Target, a PTS EIIA type-2 domain-containing protein from Leptotrichiaceae: MFQKEDIYLDVDAKNYIELFEKMAKVFKEKRYVKETYLKSVLEREKKYPTGFEFDGYNIGLPHTDAEHISVQKIILIRLKNEIEYREVVTNKKIPIKIFIMLLIKNGEDQTTILGKLIEIIGEKEFYRKVSEAKKVEDLKELYE

Starting binder, a 112-residue nanobody: EVQLVESGGGLVQAGGSLRLSCVASGIVYGLYMMAWYRQPPGNERDWVATIVGRNIKYADSVKGRFTVSRDNAKNTLYLQMNSLEPEDTATYYCWDIFQGIWGQGTLVTVSS

Folding the sequences together gives this model.
């Protein structure tokens, strides 16, 4: 599901705009996304927030239309500090420290990937392990 | 090219039950991130329920009366509505959260 190089710990960002700008620059350098990606994901998040409340923790799932994606990737990000985000259906303010930026292309494989991802992030143990990791290698089971 | 079509709406007496269906065509994502909304006559759309994987949440106004379920083999999302009240009268919409796509809606009228 995840690749080692697509796991980022202790990313410094004050808000989601700064986070998206930083990560879009990384994705462009790695040729994961098209030039239109940053504008698209910012517009999508403003219109349709992607903050998700689980039982005792929150995860952000920023994504945009497949036309802006060159390479399919699931990007795991833990920030240094929680930032303010918006809950997907109520639009209420919620704090989020762990984000999964979804670089998803169209196709049948996407159904399996999204379904498996949603099951993984719905488990408290996933959140605990990502929260407690000191280095990417502590999360080896996610990328092997 | 993904379309969501709601059905199962109709006229029902207070205290009655209805089961709404939301059938997806051109499916890419397996209905893993879905929501139900409703729009009462002359009002804004209100959130009813969300299903994200196995995590299901309900608006306070429907807790204990409404149940969401999913049948991925049939590409169908369900809303079982029990103990219906006149205040539940609305057009009900399903929404695919990941794709940002709304269905066309199905009308539920609860008579006293």
């Amino acid at each position: 599901m995840f690749q080692k190089e697509d796991i980022y710990l202790d990313v410094d960002a004050k808000n989601y705009i700064e986070l998206f700008e930083k990560m879009a620059k990384v994705f462009k350098e790695k040729r994961y996304v098209k030039e239109t990606y940053l504008k698209s994901v910012l517009e999508r998040e403003k219109k349709y927030p992607t903050g998700f409340e689980f039982d005792g923790y929150n995860i952000g799932l920023p994504h945009t239309d497949a036309e802006h994606i060159s390479v399919q990737k699931i990007i795991l990000i833990r920030l240094k500090n929680e930032i303010e985000y918006r809950e997907v259906v109520t639009n209420k303010k919620i704090p989020i420290k762990i984000f999964i930026m979804l670089l998803i292309k169209n196709g049948e494989d996407q159904t399996t990937i999204l379904g498996k991802l949603i099951e993984i992030i719905g488990e408290k143990e996933f959140y605990r392990k990502v929260s407690e990791a000191k280095k990417v290698e502590d999360l080896k089971e996610l990328y092997e | 090219e993904v379309q969501l079509v709601e059905s199962g709406g109709g006229l029902v007496q207070a205290g009655g039950s209805l089961r709404l269906s939301c059938v997806a065509s051109g499916i890419v994502y397996g209905l893993y991130m879905m929501a139900w909304y409703r729009q009462p006559p002359g009002n804004e759309r209100d959130w009813v329920a969300t299903i994200v994987g196995r995590n299901i949440k309900y608006a306070d106004s429907v807790k204990g009366r409404f149940t969401v379920s999913r049948d991925n083999a049939k590409n169908t999302l369900y809303l079982q509505m029990n103990s219906l009240e006149p205040e539940d009268t609305a057009t009900y919409y399903c929404w695919d959260i990941f794709q940002g796509i709304w269905g066309q809606g199905t009308l539920v009228t609860v008579s006293s």

The site joined a helical stretch of the target (Q110, T111, L114, I118) to strand and loop residues including F52, H63, V88, V89 and L102, with charges at R44 and E53. The binder's CDR1 lay along the helix, CDR2 met target residues 52 to 54, and CDR3 reached R44 and H63. Numbering is sequential along each chain, not by an antibody scheme. All structures and outcomes here were computed, and none was tested experimentally. Each mutant was built on the best design so far, called the template.

For predicted binding, V28→R/F98→Y was beneficial, and this mutant became the template. Binder Y98 kept the backbone hydrogen bonds to target R44 and H63 and still lay against H63, L102 and L114, trading I104 for Q110. Binder R28 left Q110 but kept a backbone bond to T111. Neither swap could be credited alone.

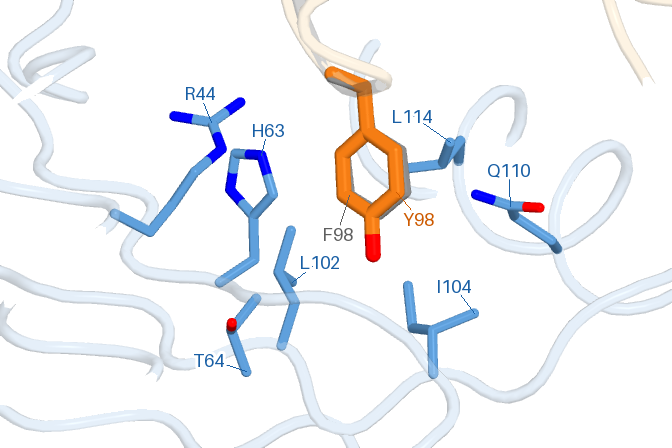
Binder swap F98→Y, old side chain gray and new orange, with target residues including R44, H63, Q110 and L114 in blue. These views use one predicted model apiece and draw its polar contacts as dashes; the text goes by what most predictions agree on, which may be fewer bonds.

The R28→S/I97→E/Y98→H mutant sharply reduced modelled binding. Binder E97 gained a salt bridge to target R44, but H98 lost the backbone bonds and the packing against H63 and L102. The new charge pair apparently could not make up for a poorly seated ring.

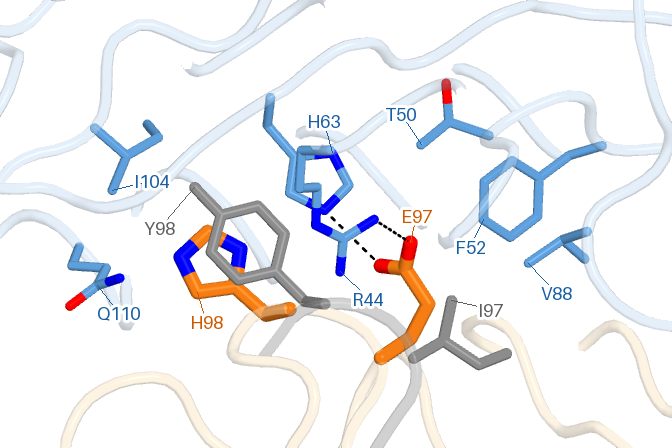
Binder swaps Y98→H/I97→E near target R44, F52, H63 and Q110.

Once I97→V/Y98→F/G100→R was made, the predicted interaction was undermined. Binder V97 lost its backbone bond to target R44, and F98 slipped away from L102 and Q110. Binder R100 reached target Y48 but put a positive charge beside R44, a likely source of repulsion.

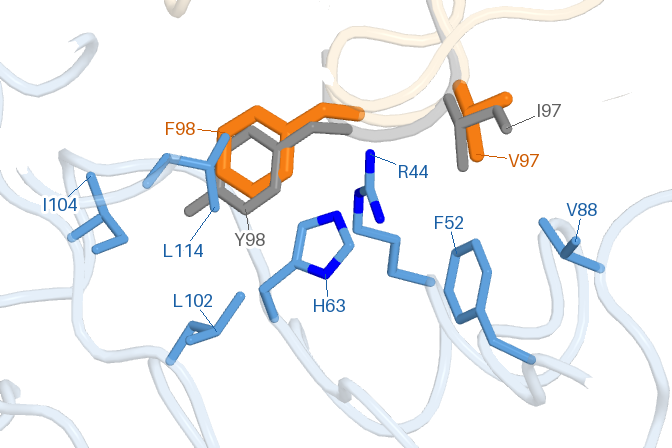
Binder swaps Y98→F/I97→V near target R44, F52, H63 and L114.

With Y29→R/R54→Y/Y98→G, the binder was expected to grip far more loosely than the template. Its placement was too uncertain to read new contacts. Removing the ring at 98 and the salt bridge from binder R54 to target E123 plausibly contributed.

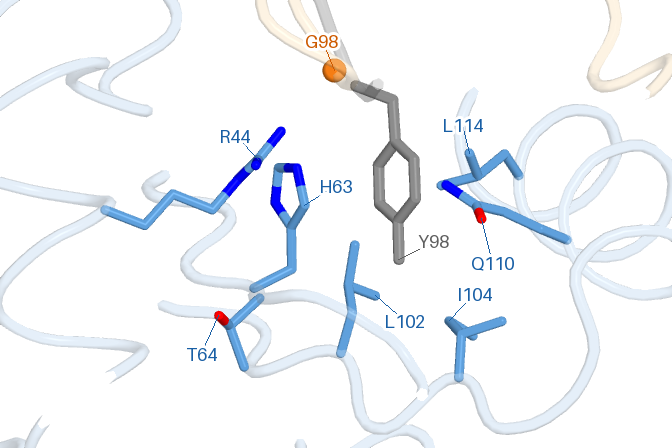
Binder swap Y98→G near target H63, L102 and L114.

Y29→F/N55→D/Y98→F was harmful to computed binding. Both phenylalanines found target I104, but binder D55 gave up the asparagine's hydrogen bond to the target E53 backbone and its packing against F54. Aspartate lacks the amide donor and probably suited this acidic neighbourhood poorly.

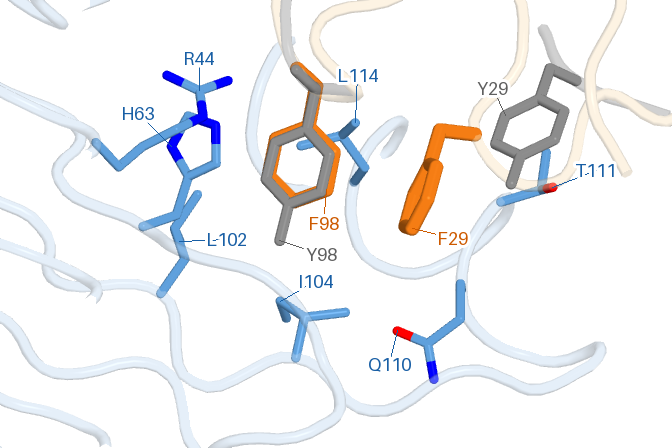
Binder swaps Y98→F/Y29→F near target H63, I104, Q110 and T111.

The Y29→S/Q99→D/G100→P mutant improved predicted binding and became the template. Binder P100 rested against target R44 and Y48, which glycine had only grazed, and may have stiffened CDR3. Binder R28 gained a hydrogen bond to the target T64 backbone. These gains seemingly outweighed the loss of target Q110 contacts at S29 and the approach of binder D99 to the like-charged target D65.

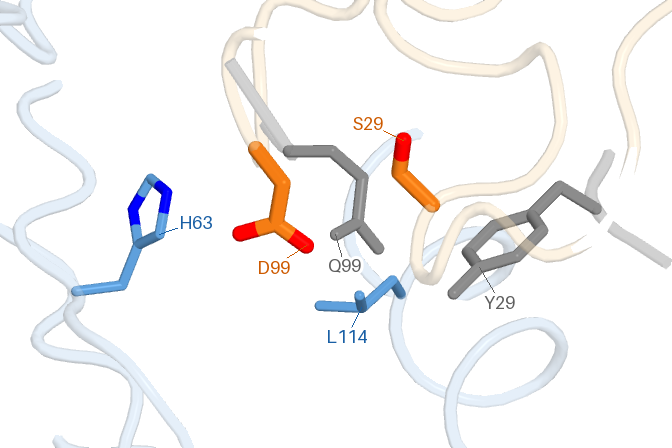
Binder swaps Y29→S/Q99→D near target H63 and L114, with the old binder laid onto the new pose.

Once R28→Q/G30→R/Y98→W was made, the modelled interaction was weakened. Binder W98 kept the tyrosine's contacts and added target Q110, while R30 only brushed the helix. Binder Q28 lost the hydrogen bonds to target T64 and T111, which may have been the cost.

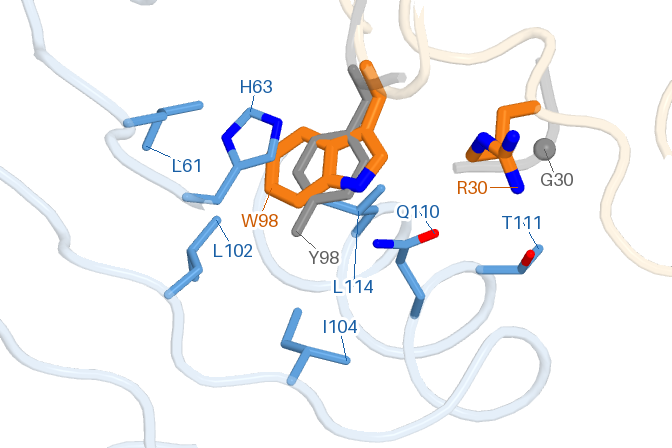
Binder swaps Y98→W/G30→R near target H63, L102, Q110 and L114.

With R28→Y/T50→L/P100→T, the binder was predicted to grip more tightly, and all three swaps entered the template. Binder L50 covered target V88 and V89, a natural hydrophobic match where threonine had hardly reached. Binder Y37 and W95 regained contact with those valines, and K57 added a salt bridge to target E87. Binder Y28 kept the backbone bond to T111, and T100 packed as proline had.

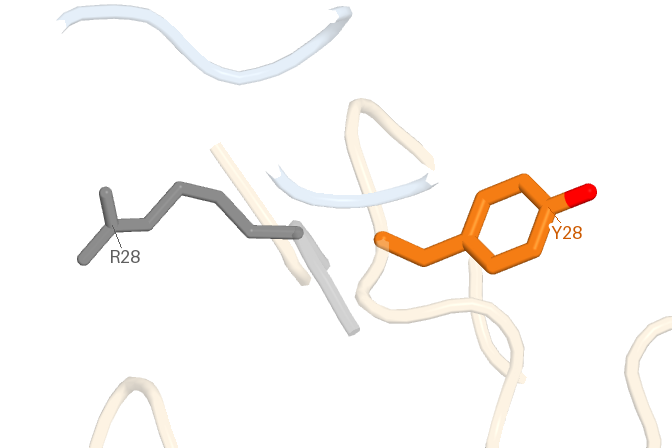
Binder swap R28→Y, with the old binder laid onto the new pose and no target residue close enough to draw.

For predicted binding, S29→L/I97→P/Y98→R was very harmful. The backbone bonds at 97 and 98 survived, but binder P97 came off target F52 and V88, and R98 packed only against L114. Binder Y28 also lost its bond to T111. Backbone bonding seemed insufficient without the surrounding hydrophobic packing.

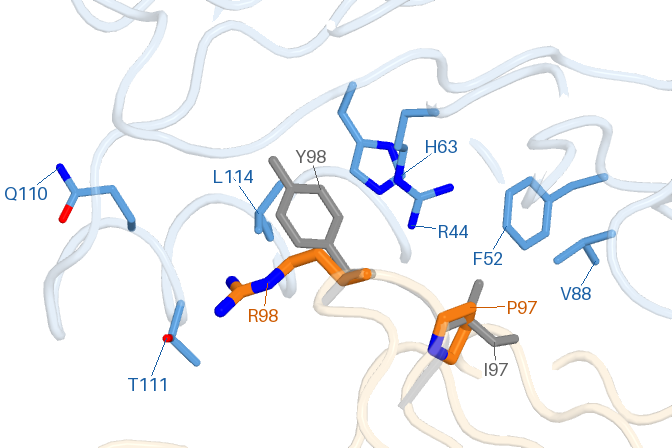
Binder swaps Y98→R/I97→P near target R44, F52, H63 and V88.

The A35→F/R54→H mutant greatly reduced computed binding. Binder F35 reached target V89, but binder Y37 and W95 lost their hold on the valine pair, suggesting crowding. Binder H54 also dropped the salt bridge to target E123, so either swap could have been responsible.

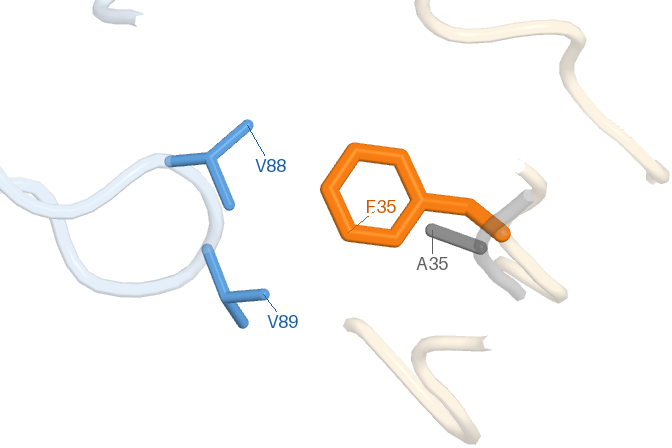
Binder swap A35→F near target V88 and V89.

Once Y28→T/D99→L/T100→V was made, the predicted interaction stayed about as in the template. Binder T28 kept the backbone bond to target T111, and V100, shaped like threonine, still met R44 and Y48. The hydrogen bonds from binder 99 to target Q110 and from Y98 to R44 disappeared without evident net cost. The template was retained.

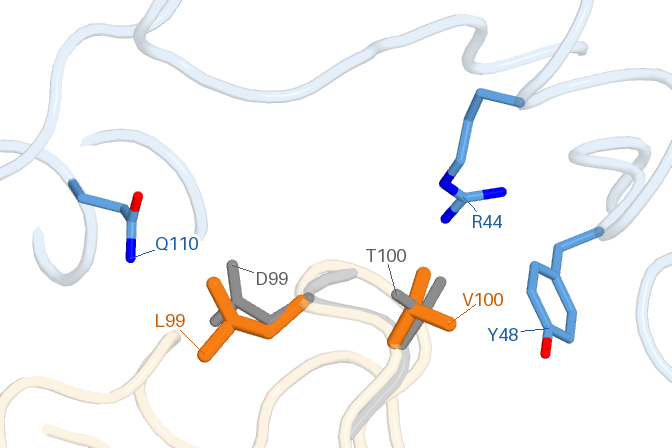
Binder swaps T100→V/D99→L near target R44, Y48 and Q110.

With Y32→N/L50→Y/K57→S, the binder was expected to hold more loosely. Binder Y50 still covered the target valines and added a hydrogen bond to E87. However, binder S57 lost the salt bridges to target E53 and E87, and N32 scarcely reached G115. The new bond was probably a poor substitute for those contacts.

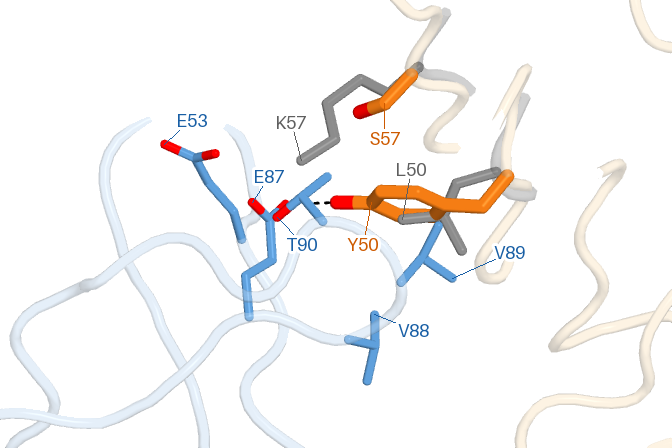
Binder swaps L50→Y/K57→S near target E53, E87, V88 and V89.

For modelled binding, I27→T/T100→V was inconsequential, and the template stood. Binder position 27 went from no stable contact to grazing target T111. V100 again preserved the packing against target R44 and Y48, suggesting that the threonine hydroxyl mattered little.

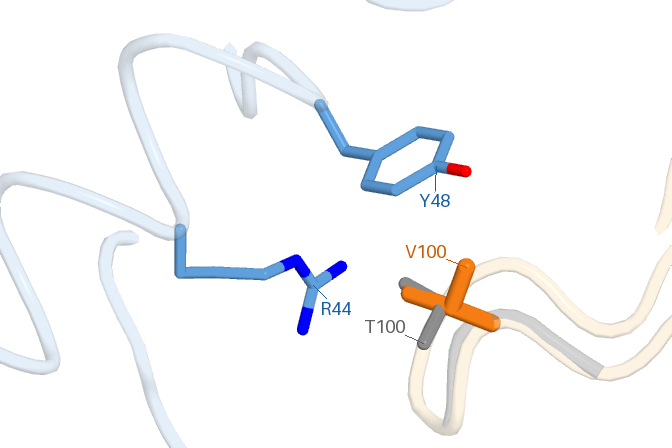
Binder swap T100→V near target R44 and Y48.

The Y28→W/Y98→L mutant reduced predicted binding. Binder W28 kept the backbone bond to target T111. The smaller L98 held H63 and L114 but lost target L102, I104, Q110 and the bond to R44, so it apparently filled too little of the ring's space.

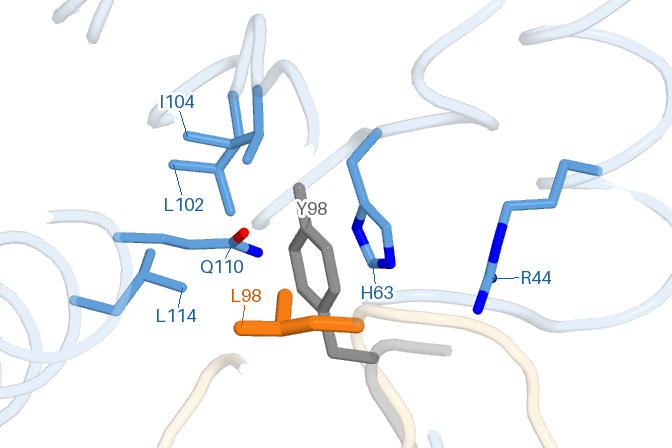
Binder swap Y98→L near target H63, L102, I104 and L114.

Once V52→A/R54→Q/Y98→L was made, the computed interaction was undermined. Binder L98 shed the same contacts as before, A52 no longer reached target F54, and neutral Q54 lost the salt bridge to target E123. Extra packing by binder Y32, M33 and N55 evidently did not compensate.

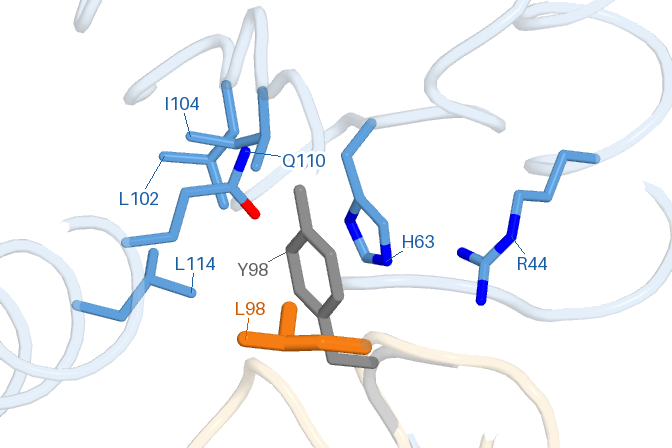
Binder swap Y98→L near target R44, H63, Q110 and L114.

With S29→Y/L50→T/Y98→F, the predicted grip was looser than the template's. Binder Y29 added little, and F98 lost only target Q110. Binder T50 withdrew from the valine pair and I97 also left V88, making that patch the likeliest source of the loss.

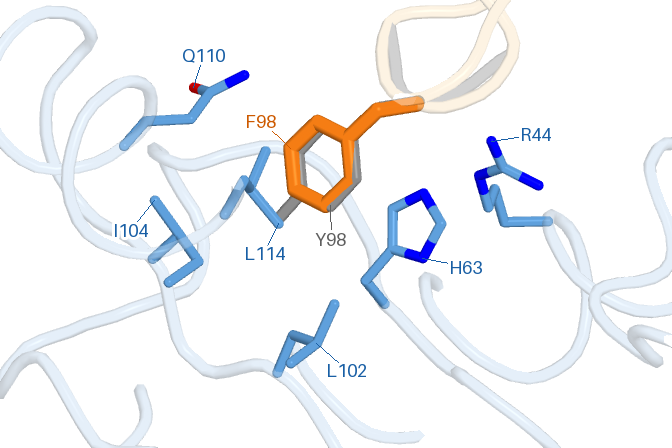
Binder swap Y98→F near target H63, L102, I104 and Q110.

For predicted binding, L50→T/Y98→W/D99→E was very harmful. Binder T50 again fell short of the target valines, and Y37 and W95 lost contact there too. Binder W98 kept its packing but exchanged the backbone bond to target H63 for a hydrogen bond to Q110, which E99 also bonded. The uncovered valines probably accounted for part of the drop.

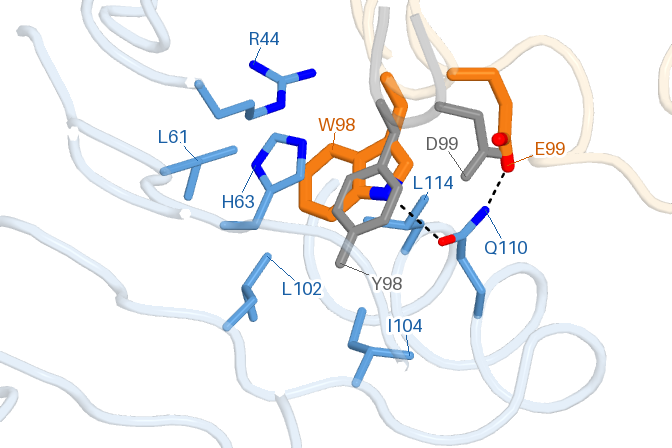
Binder swaps Y98→W/D99→E near target R44, H63, Q110 and L114.

The best design overall carried V28→Y/Y29→S/T50→L/F98→Y/Q99→D/G100→T. It was predicted to bind far better than the start, with a confidently modelled interface.

Final sequence: EVQLVESGGGLVQAGGSLRLSCVASGIYSGLYMMAWYRQPPGNERDWVALIVGRNIKYADSVKGRFTVSRDNAKNTLYLQMNSLEPEDTATYYCWDIYDTIWGQGTLVTVSS

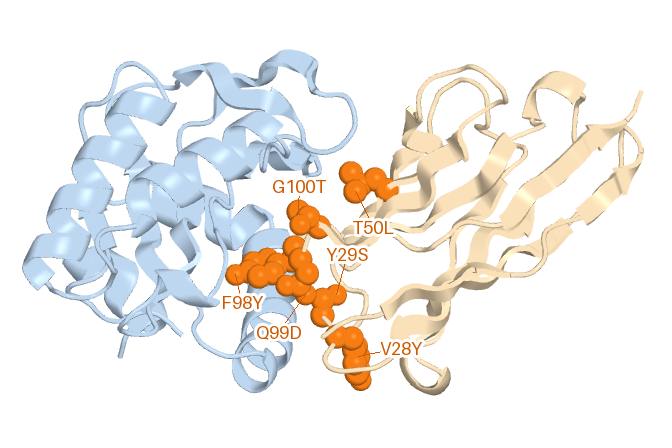
The final complex, target pale blue and binder pale orange, with side chains that differ from the start as orange spheres.

The predictions favored an aromatic ring at binder 98, set among target H63, L102, I104, Q110 and L114, with backbone bonds to R44 and H63. Every improved design had tyrosine there, although no swap was tested alone. They also favored hydrophobic cover of target V88 and V89 by binder L50, helped by Y37, W47 and W95, and of target F52 by binder M33, V52 and I97. Positive side chains suited the acidic residues, with binder R54 facing target E123 and K57 facing E53 and E87. Binder 100 did well with a compact side chain against target R44 and Y48, while 28 accepted varied side chains that kept the backbone bond to T111.

The predictions disfavored mutants with small or charged residues at binder 98, replacements of I97, a return to threonine at 50, bulk at 35, an acid at 55, arginine at 100, or loss of the positive charge at 54 or 57.